# Antibody Fv variants against an archaeal helix-turn-helix protein

A tyrosine on one of the target's strands stood out at this site, with three heavy-chain side chains of the starting antibody gathered around it. The target was an archaeal helix-turn-helix type 11 domain-containing protein. Every structure and binding effect described here was computed, not measured.

Target sequence: MGFENLSKLERQLYEYIKRNDFVTTPWSTARAAQHLGVSREEVYKALAKLTKEIRDNIWIFYHDGALRVVAE

Starting Fv: VH: QVQLVQSGAEVKKPGASVKVSCKASGYNFLLYPMHWVRQAPGQGLEWMGYIFPILELRNYHQNFKDRVTMTRDTSISTAYMELSRLRSDDTAVYYCARVQVDDDIEKGLSPWGQGTTVTVSS VL: DIVMSQSPSSLSASVGDRVTITCKSSQSIYSSFFKKNLLAWYQQKPGKSPKLLIYWASNRASGVPDRFSGSGSGTDFTLTISSLQPEDFATYYCQQDYNGETFGQGTKLEIK

Predicted complex (target, then binder):
């Protein structure tokens, strides 16, 4: 339902998260930005959109000083 | 010119609640966690918790979990800390502070708000 | 909680002196993934908000004079002021942000 409200960038970010284990490996906004060819701010805005539109499919939390991100 | 401006001093009775505001300017409020730290008279710094505004991610120190609520209003770039069931030993200066980050690695707290004195007395 | 123990609790020194303050964590605060010790140092003058001096154990924050330096790794950390100035008399706090947040109890630096 909420997936249809995502931009191309936001869907690309979701797929990037889904294909990686960012629970075991801490999240890096800079690496995501480099991978997607966008700014760090654009990545944060996309993450926020994912948590609003598909919140049952994405989990974001801090653990051991680092952000962790899961997509299901 | 990043600034954090806090609400004014408060005098409360035991059992009441207090809500302190922290208005941010000069940076993107949504993209940085906001921490709350208090300091009782003559004492050291005591971390209370944080809120990450864009993610609505909250983490409270166990000593405050039952009594603290951290919120934000993104339309006015303002964070709030509410402490309930106040006791006389909650008398302190309450600070907000933004965490600096590089690639989601915390670089400490800067800047800090000017502090809000909360006095709890009967 | 990771306990941060500062030493000494207070210290008297003269302008021009070299001063060291230590901070010990109850467990390692080194992140092997980020290759950083997640420790910060703050200065606080009476009636004022704390000011960030050092982050990641050894990096000076913007605008902090060169006389302030941090060192250490793992569990043992040191803040050094190489030549005290009159404006350096304050209370100093260390802080870890490896697991939650914890401040040391503070070190008060007074003029002799």
């Amino acid at each position: 339902m909420g997936f249809e409200n995502l931009s191309k960038l936001e869907r690309q970010l979701y797929e990037y998260i889904k294909r990686n284990d960012f629970v075991t490996t801490p999240w890096s906004t800079a690496r995501a930005a480099q991978h997607l060819g966008v700014s760090r701010e654009e990545v944060y805005k996309a993450l926020a959109k994912l948590t609003k539109e598909i919140r049952d499919n994405i989990w974001i939390f801090y653990h051991d000083g680092a952000l962790r991100v899961v997509a299901e | 010119q990043v600034q954090l401006v806090q609400s004014g001093a408060e005098v409360k009775k035991p059992g009441a609640s207090v809500k302190v505001s922290c208005k941010a300017s000069g940076y993107n409020f949504l993209l940085y966690p906001m921490h709350w730290v208090r300091q009782a008279p003559g004492q050291g710094l005591e971390w209370m918790g944080y809120i990450f505004p864009i993610l609505e991610l909250r983490n409270y120190h166990q000593n405050f979990k039952d009594r603290v609520t951290m919120t934000r209003d993104t339309s006015i770039s303002t964070a709030y800390m509410e402490l309930s069931r106040l006791r006389s030993d909650d008398t302190a200066v309450y600070y907000c502070a933004r965490v600096q980050v590089d690639d989601d690695i915390e670089k400490g707290l800067s800047p800090w708000g000017q502090g809000t004195t909360v006095t709890v007395s009967s | 909680d990771i306990v941060m123990s500062q030493s000494p609790s207070s210290l008297s020194a003269s302008v021009g002196d070299r001063v060291t303050i230590t901070c010990k964590s109850s467990q390692s605060i080194y992140s092997s993934f980020f290759k950083k010790n997640l420790l910060a140092w703050y200065q606080q003058k009476p009636g004022k908000s704390p000011k960030l001096l050092i982050y990641w154990a050894s990096n000076r924050a913007s605008g902090v004079p060169d006389r302030f330096s941090g060192s250490g790794s793992g569990t043992d950390f040191t803040l050094t002021i190489s030549s005290l100035q009159p404006e350096d008399f304050a209370t100093y706090y260390c802080q870890q942000d490896y697991n939650g947040e914890t401040f040391g109890q503070g070190t008060k630096l007074e003029i002799k």

Binder residues carry H: (heavy chain) or L: (light chain), and target residues have no prefix. Numbering is sequential along each chain.

## Tyrosine in place of L:Phe34

With tyrosine in place of L:Phe34, the binder was predicted to far outperform the starting design. This CDR-L1 ring kept Pro26 and Ala66 and added Asp64, whose carboxylate may suit a hydroxyl-bearing neighbour. In CDR-H3, H:Asp104 gained hydrogen bonds to Trp27 and the Leu67 backbone. The mutant became the current lead.

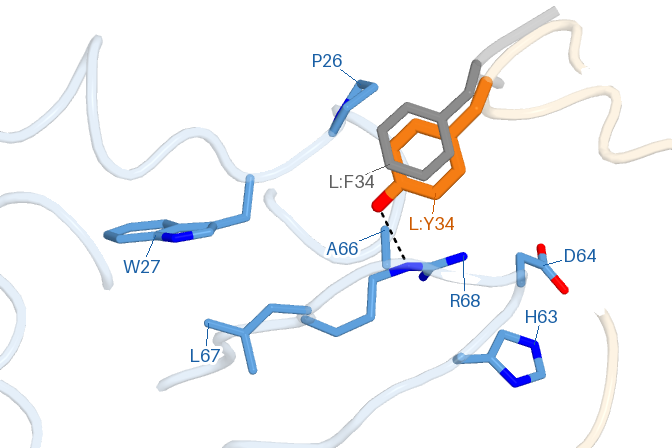
Tyrosine (orange) in place of L:Phe34 (gray, old binder laid onto the new pose), with target residues including Pro26, Asp64 and Ala66 in blue. Here and below, any dashes link polar atoms that lie close in one sampled model; only those that persist from model to model count as bonds in the text.

## Histidine in place of H:Asp103

As a variant of the current lead, the mutant with histidine in place of H:Asp103 was a weaker predicted binder. The CDR-H3 aspartate had hydrogen-bonded to Ser28 and the backbone of Thr29 and Ala30, whereas histidine only grazed Ala30. A helix begins here, and its exposed amides probably prefer a carboxylate.

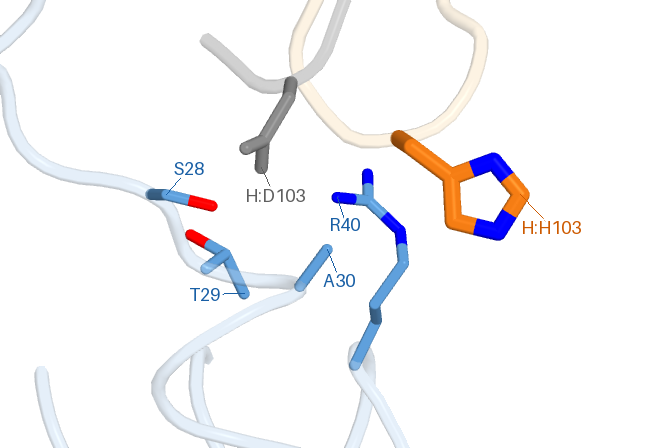
Histidine in place of H:Asp103, with Ser28, Thr29, Ala30 and Arg40.

## Serine in place of H:Asp104, aspartate in place of L:Ser31

Predicted engagement of the target waned sharply with serine in place of H:Asp104 and aspartate in place of L:Ser31. H:Asp104 had hydrogen-bonded to Trp27, Thr29, Tyr44 and the Leu67 backbone, and the shorter serine kept none of these bonds. The CDR-L1 position made only marginal contact before and after. The lost network is the likelier cause, though the substitutions were not separated.

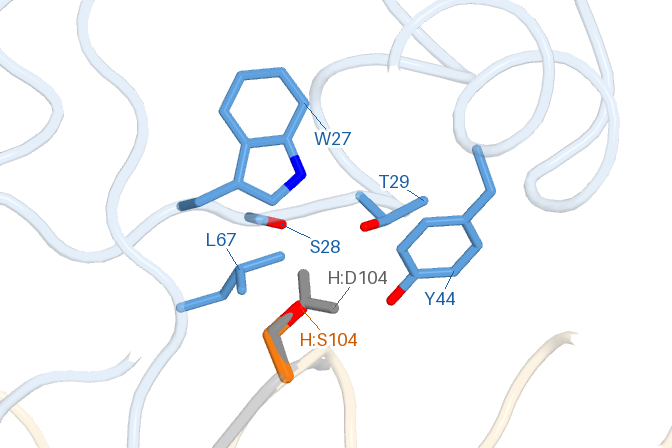
Serine in place of H:Asp104, with Trp27, Thr29, Tyr44 and Leu67.

## Tyrosine in place of L:Asp97

Carrying tyrosine in place of L:Asp97, the Fv was predicted to bind better than the current lead, and replaced it. Both CDR-L3 residues merely brushed Gly65, and H:Asp104 lost its bond to Trp27, so the contacts do not explain the gain.

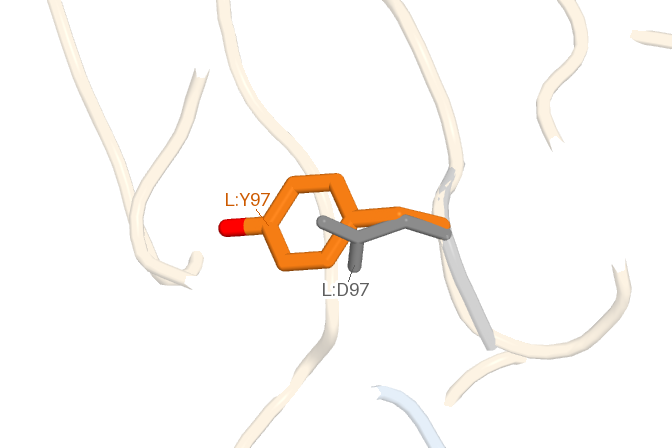
Tyrosine in place of L:Asp97, with no target residue near enough to draw.

## Leucine in place of H:Tyr50, threonine in place of L:Phe33

With leucine in place of H:Tyr50 and threonine in place of L:Phe33, the binder roughly matched the current lead in predicted binding, and neither was kept. In CDR-H2, leucine still lay against Tyr62. In CDR-L1, phenylalanine had covered Val23 through Pro26 and Arg68, while threonine held only Pro26. New bonds from H:Asp103 to the Thr29 and Ala30 backbone may have offset that loss.

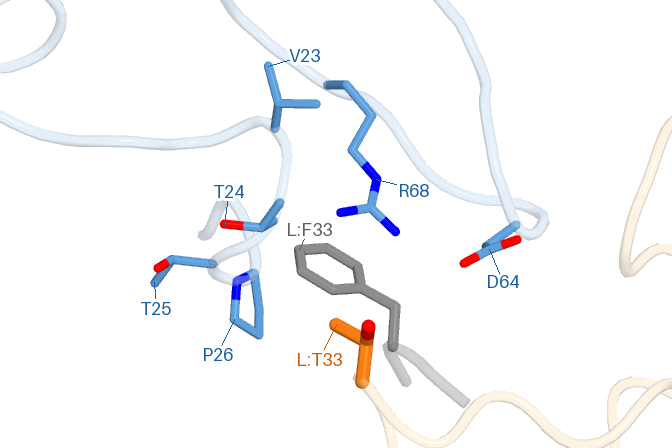
Threonine in place of L:Phe33, with Val23 through Pro26 and Arg68.

## Valine in place of H:Phe52

The mutant with valine in place of H:Phe52 was a far weaker predicted binder than the current lead. The CDR-H2 ring had bridged Tyr44, Tyr62 and Leu67, a span probably too wide for valine. The mutant could not be placed reliably on the target, so its contacts are unknown.

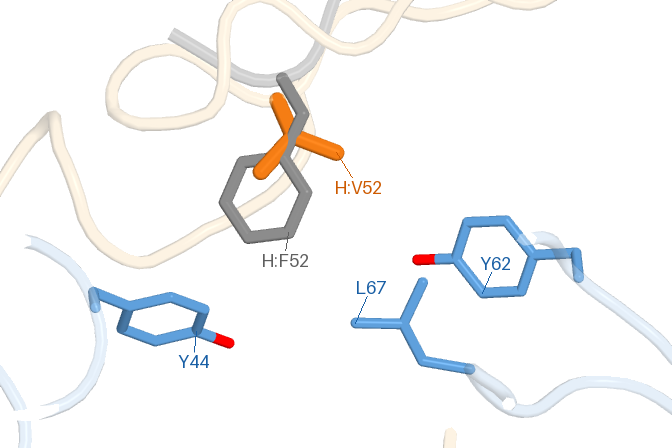
Valine in place of H:Phe52, with Tyr44, Tyr62 and Leu67.

## Leucine in place of L:Phe33

Modelled engagement intensified with leucine in place of L:Phe33, and this mutant became the current lead. Leucine stayed against Thr24, Thr25 and Pro26 but gave up Val23 and Arg68. A compact hydrophobic group may fit this loop more comfortably, although the contacts alone do not account for the improvement.

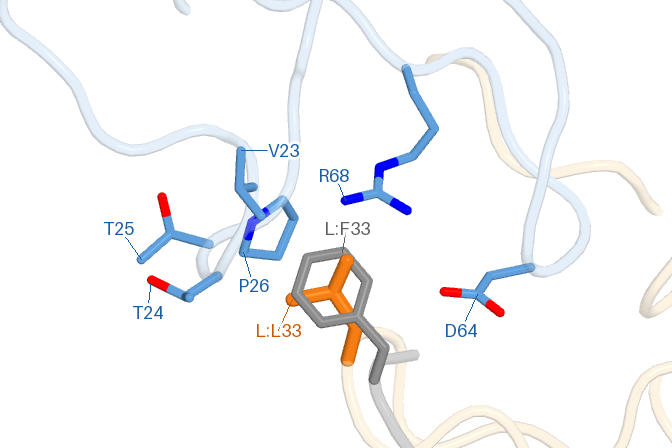
Leucine in place of L:Phe33, with Val23 through Pro26 and Arg68.

## Serine in place of H:Leu30

Carrying serine in place of H:Leu30, the Fv was expected to bind much like the current lead. Neither residue at this CDR-H1 position touched the target consistently, which probably explains the indifference. Leucine stayed.

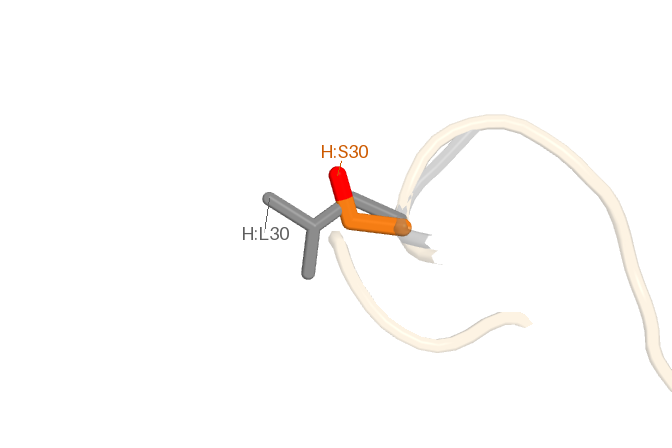
Serine in place of H:Leu30, with no target residue near enough to draw.

## Serine in place of H:Val101, aspartate in place of H:Glu106

With serine in place of H:Val101 and aspartate in place of H:Glu106, the binder was computed to outperform the current lead. Serine lost valine's faint contact with Tyr62. Aspartate also left Tyr62 but kept the packing and backbone hydrogen bond with Gly65. Meanwhile H:Leu55 reached Tyr44, H:Leu57 reached Tyr62, and H:Asp104 regained its Trp27 bond, suggesting that a trimmer CDR-H3 let the interface settle. Both substitutions were carried forward, their separate contributions unknown.

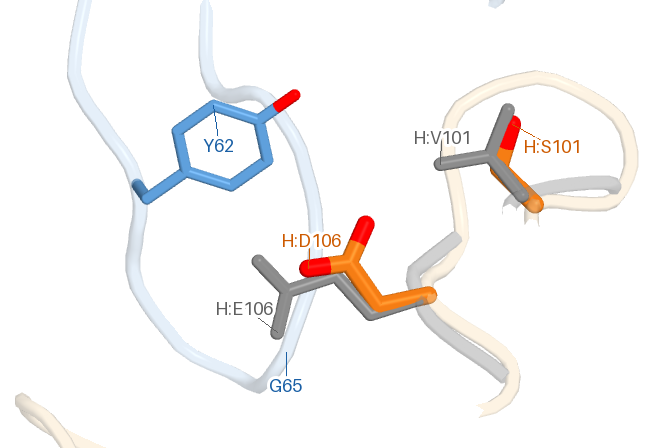
Serine in place of H:Val101 and aspartate in place of H:Glu106, with Tyr62 and Gly65.

## Serine in place of H:Asp106

As a variant of the current lead, the mutant with serine in place of H:Asp106 was a much weaker predicted binder. The backbone bond to Gly65 survived, but the packing there disappeared. H:Asp103 lost Ser28 and H:Asp104 lost its Trp27 bond, although H:Asp102 gained a salt bridge with Arg40. An acidic residue here may help hold CDR-H3 in shape.

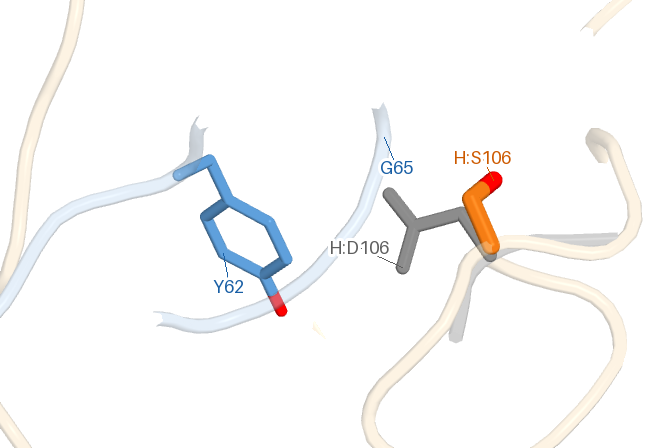
Serine in place of H:Asp106, with Tyr62 and Gly65.

## Tyrosine in place of H:Pro33

Predicted engagement waned with tyrosine in place of H:Pro33. The CDR-H1 proline had rested against Tyr62, whereas tyrosine only skimmed Leu67. H:Tyr50 and H:Phe52 also lost Tyr62, which suggests that the larger ring crowded the cluster.

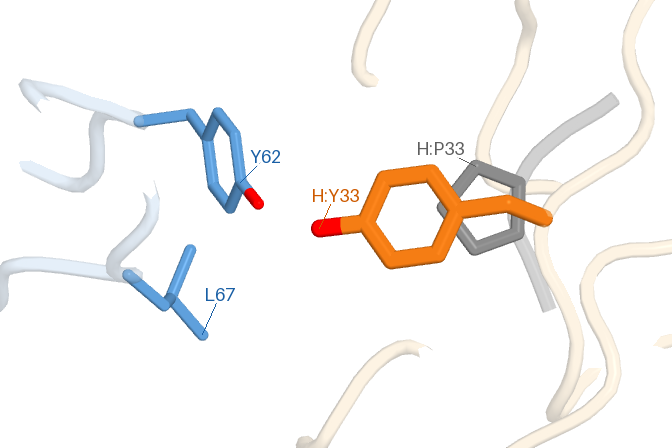
Tyrosine in place of H:Pro33, with Tyr62 and Leu67.

## Alanine in place of H:Tyr50

Carrying alanine in place of H:Tyr50, the Fv was predicted to bind worse than the current lead. Tyrosine had leaned on Tyr62, while alanine, presumably too short, made no lasting target contact. The bond from H:Asp104 to Trp27 also went.

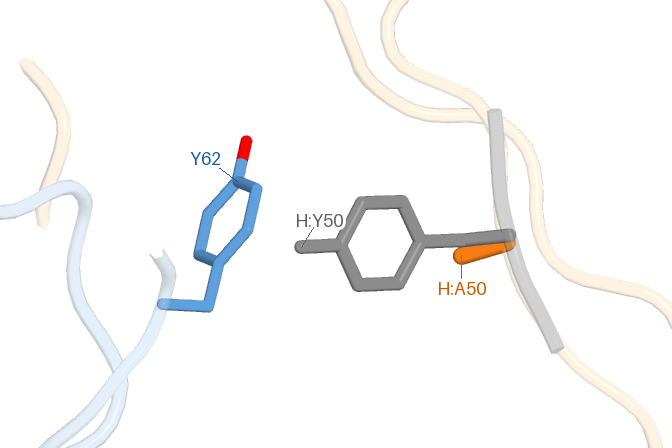
Alanine in place of H:Tyr50, with Tyr62.

## Isoleucine in place of H:Tyr50

With isoleucine in place of H:Tyr50, the binder was predicted to underperform the current lead by a wide margin. Isoleucine still met Tyr62, but H:Pro33 lost Tyr62, H:Phe52 lost Tyr44 and H:Leu55 lost Leu67. Since leucine had been tolerated in an earlier double mutant, branching close to the backbone may be what disturbed these neighbours.

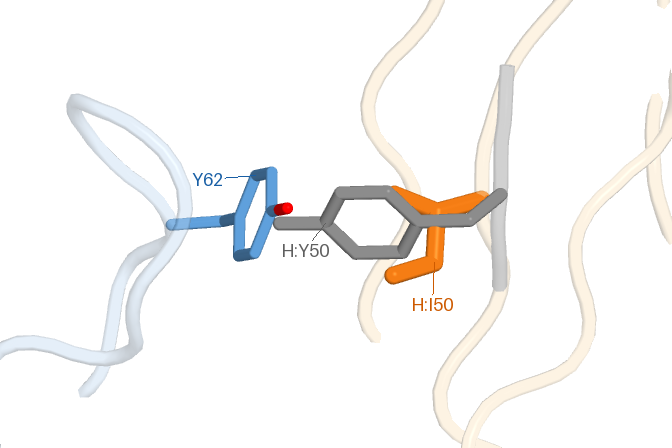
Isoleucine in place of H:Tyr50, with Tyr62 and the old binder laid onto the new pose.

## Lysine in place of H:Ile54, tryptophan in place of H:Asp104

The mutant with lysine in place of H:Ile54 and tryptophan in place of H:Asp104 was computed to be a far weaker binder than the current lead. No trustworthy pose emerged, so explanations are tentative. The CDR-H2 isoleucine had lain against Tyr44 and Lys45, where another lysine could be repelled, and bulky tryptophan could hardly reproduce the aspartate's bonds to Trp27, Thr29 and Tyr44. Either or both could be responsible.

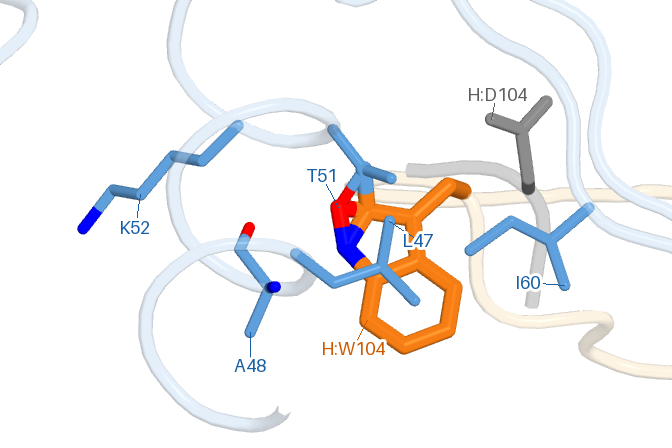
Tryptophan in place of H:Asp104, with Leu47, Ala48, Lys52 and Ile60, and the old binder laid onto the new pose.

## Methionine in place of H:Leu30

Modelled engagement persisted essentially unchanged with methionine in place of H:Leu30. Leucine had only grazed Glu41 and methionine found no stable partner, as befits a peripheral position. The current lead was retained.

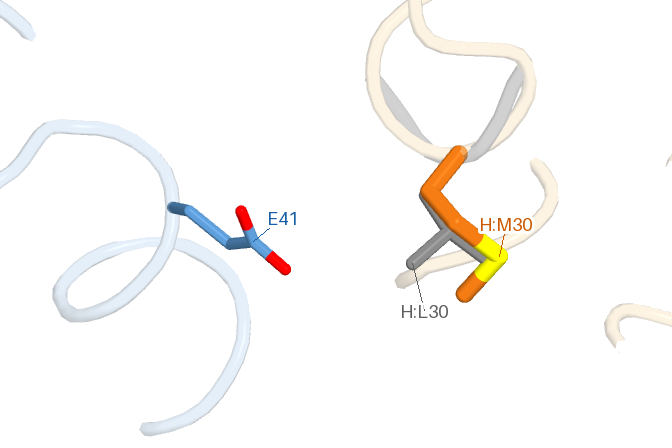
Methionine in place of H:Leu30, with Glu41.

## Aspartate in place of L:Ser31, asparagine in place of L:Tyr34

Carrying aspartate in place of L:Ser31 and asparagine in place of L:Tyr34, the Fv was predicted to bind far worse than the current lead. Serine's hydrogen bond to Asp64 gave way to a salt bridge with Arg68. Tyrosine had covered Pro26, Asp64, Ala66 and Arg68, a patch that asparagine scarcely reached. Losing the ring plausibly mattered, but neither substitution was tested alone.

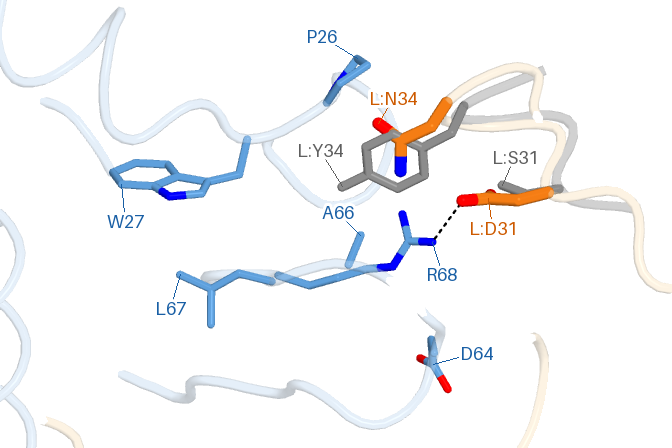
Aspartate in place of L:Ser31 and asparagine in place of L:Tyr34, with Pro26, Asp64, Ala66 and Arg68.

## The resulting design

The best design overall combined L:Leu33, L:Tyr34, L:Tyr97, H:Ser101 and H:Asp106. It had a confidently modelled interface and was predicted to bind far better than the start.

Final Fv: VH: QVQLVQSGAEVKKPGASVKVSCKASGYNFLLYPMHWVRQAPGQGLEWMGYIFPILELRNYHQNFKDRVTMTRDTSISTAYMELSRLRSDDTAVYYCARVQSDDDIDKGLSPWGQGTTVTVSS VL: DIVMSQSPSSLSASVGDRVTITCKSSQSIYSSLYKKNLLAWYQQKPGKSPKLLIYWASNRASGVPDRFSGSGSGTDFTLTISSLQPEDFATYYCQQYYNGETFGQGTKLEIK

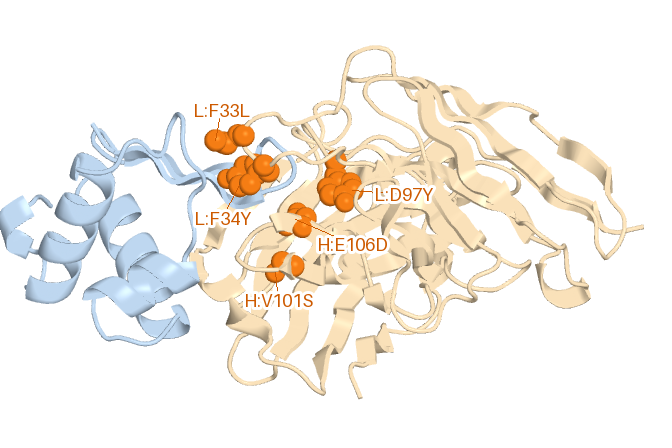
The whole final complex, with the target pale blue, the binder pale orange and side chains that differ from the start as orange spheres.

## What the predictions favored

Around Tyr62, Tyr44 and Leu67, the predictions favored a closely fitted hydrophobic cluster: compact H:Pro33, aromatic H:Phe52 and H:Tyr50, and aliphatic H:Ile54, H:Leu55 and H:Leu57. In CDR-H3 they favored short carboxylates, with H:Asp103 at Ser28, H:Asp104 among Trp27, Thr29 and Tyr44, and H:Asp106 beside Gly65. On the light chain they preferred medium-sized, nonpolar L:Leu33 on the Thr24 to Pro26 loop, the phenol ring of L:Tyr34 between Pro26 and Asp64, and L:Tyr97, which in the final complex lay against Gly65 and shared a backbone hydrogen bond with it.

H:Leu30 tolerated both replacements. The predictions argued against shrinking H:Phe52, enlarging H:Pro33, putting alanine or isoleucine in place of H:Tyr50, and removing the carboxylate of H:Asp103 or H:Asp106. Replacing H:Asp104, adding charge at H:Ile54 or L:Ser31, and removing the L:Tyr34 ring also looked unfavorable, though only on the evidence of double mutants.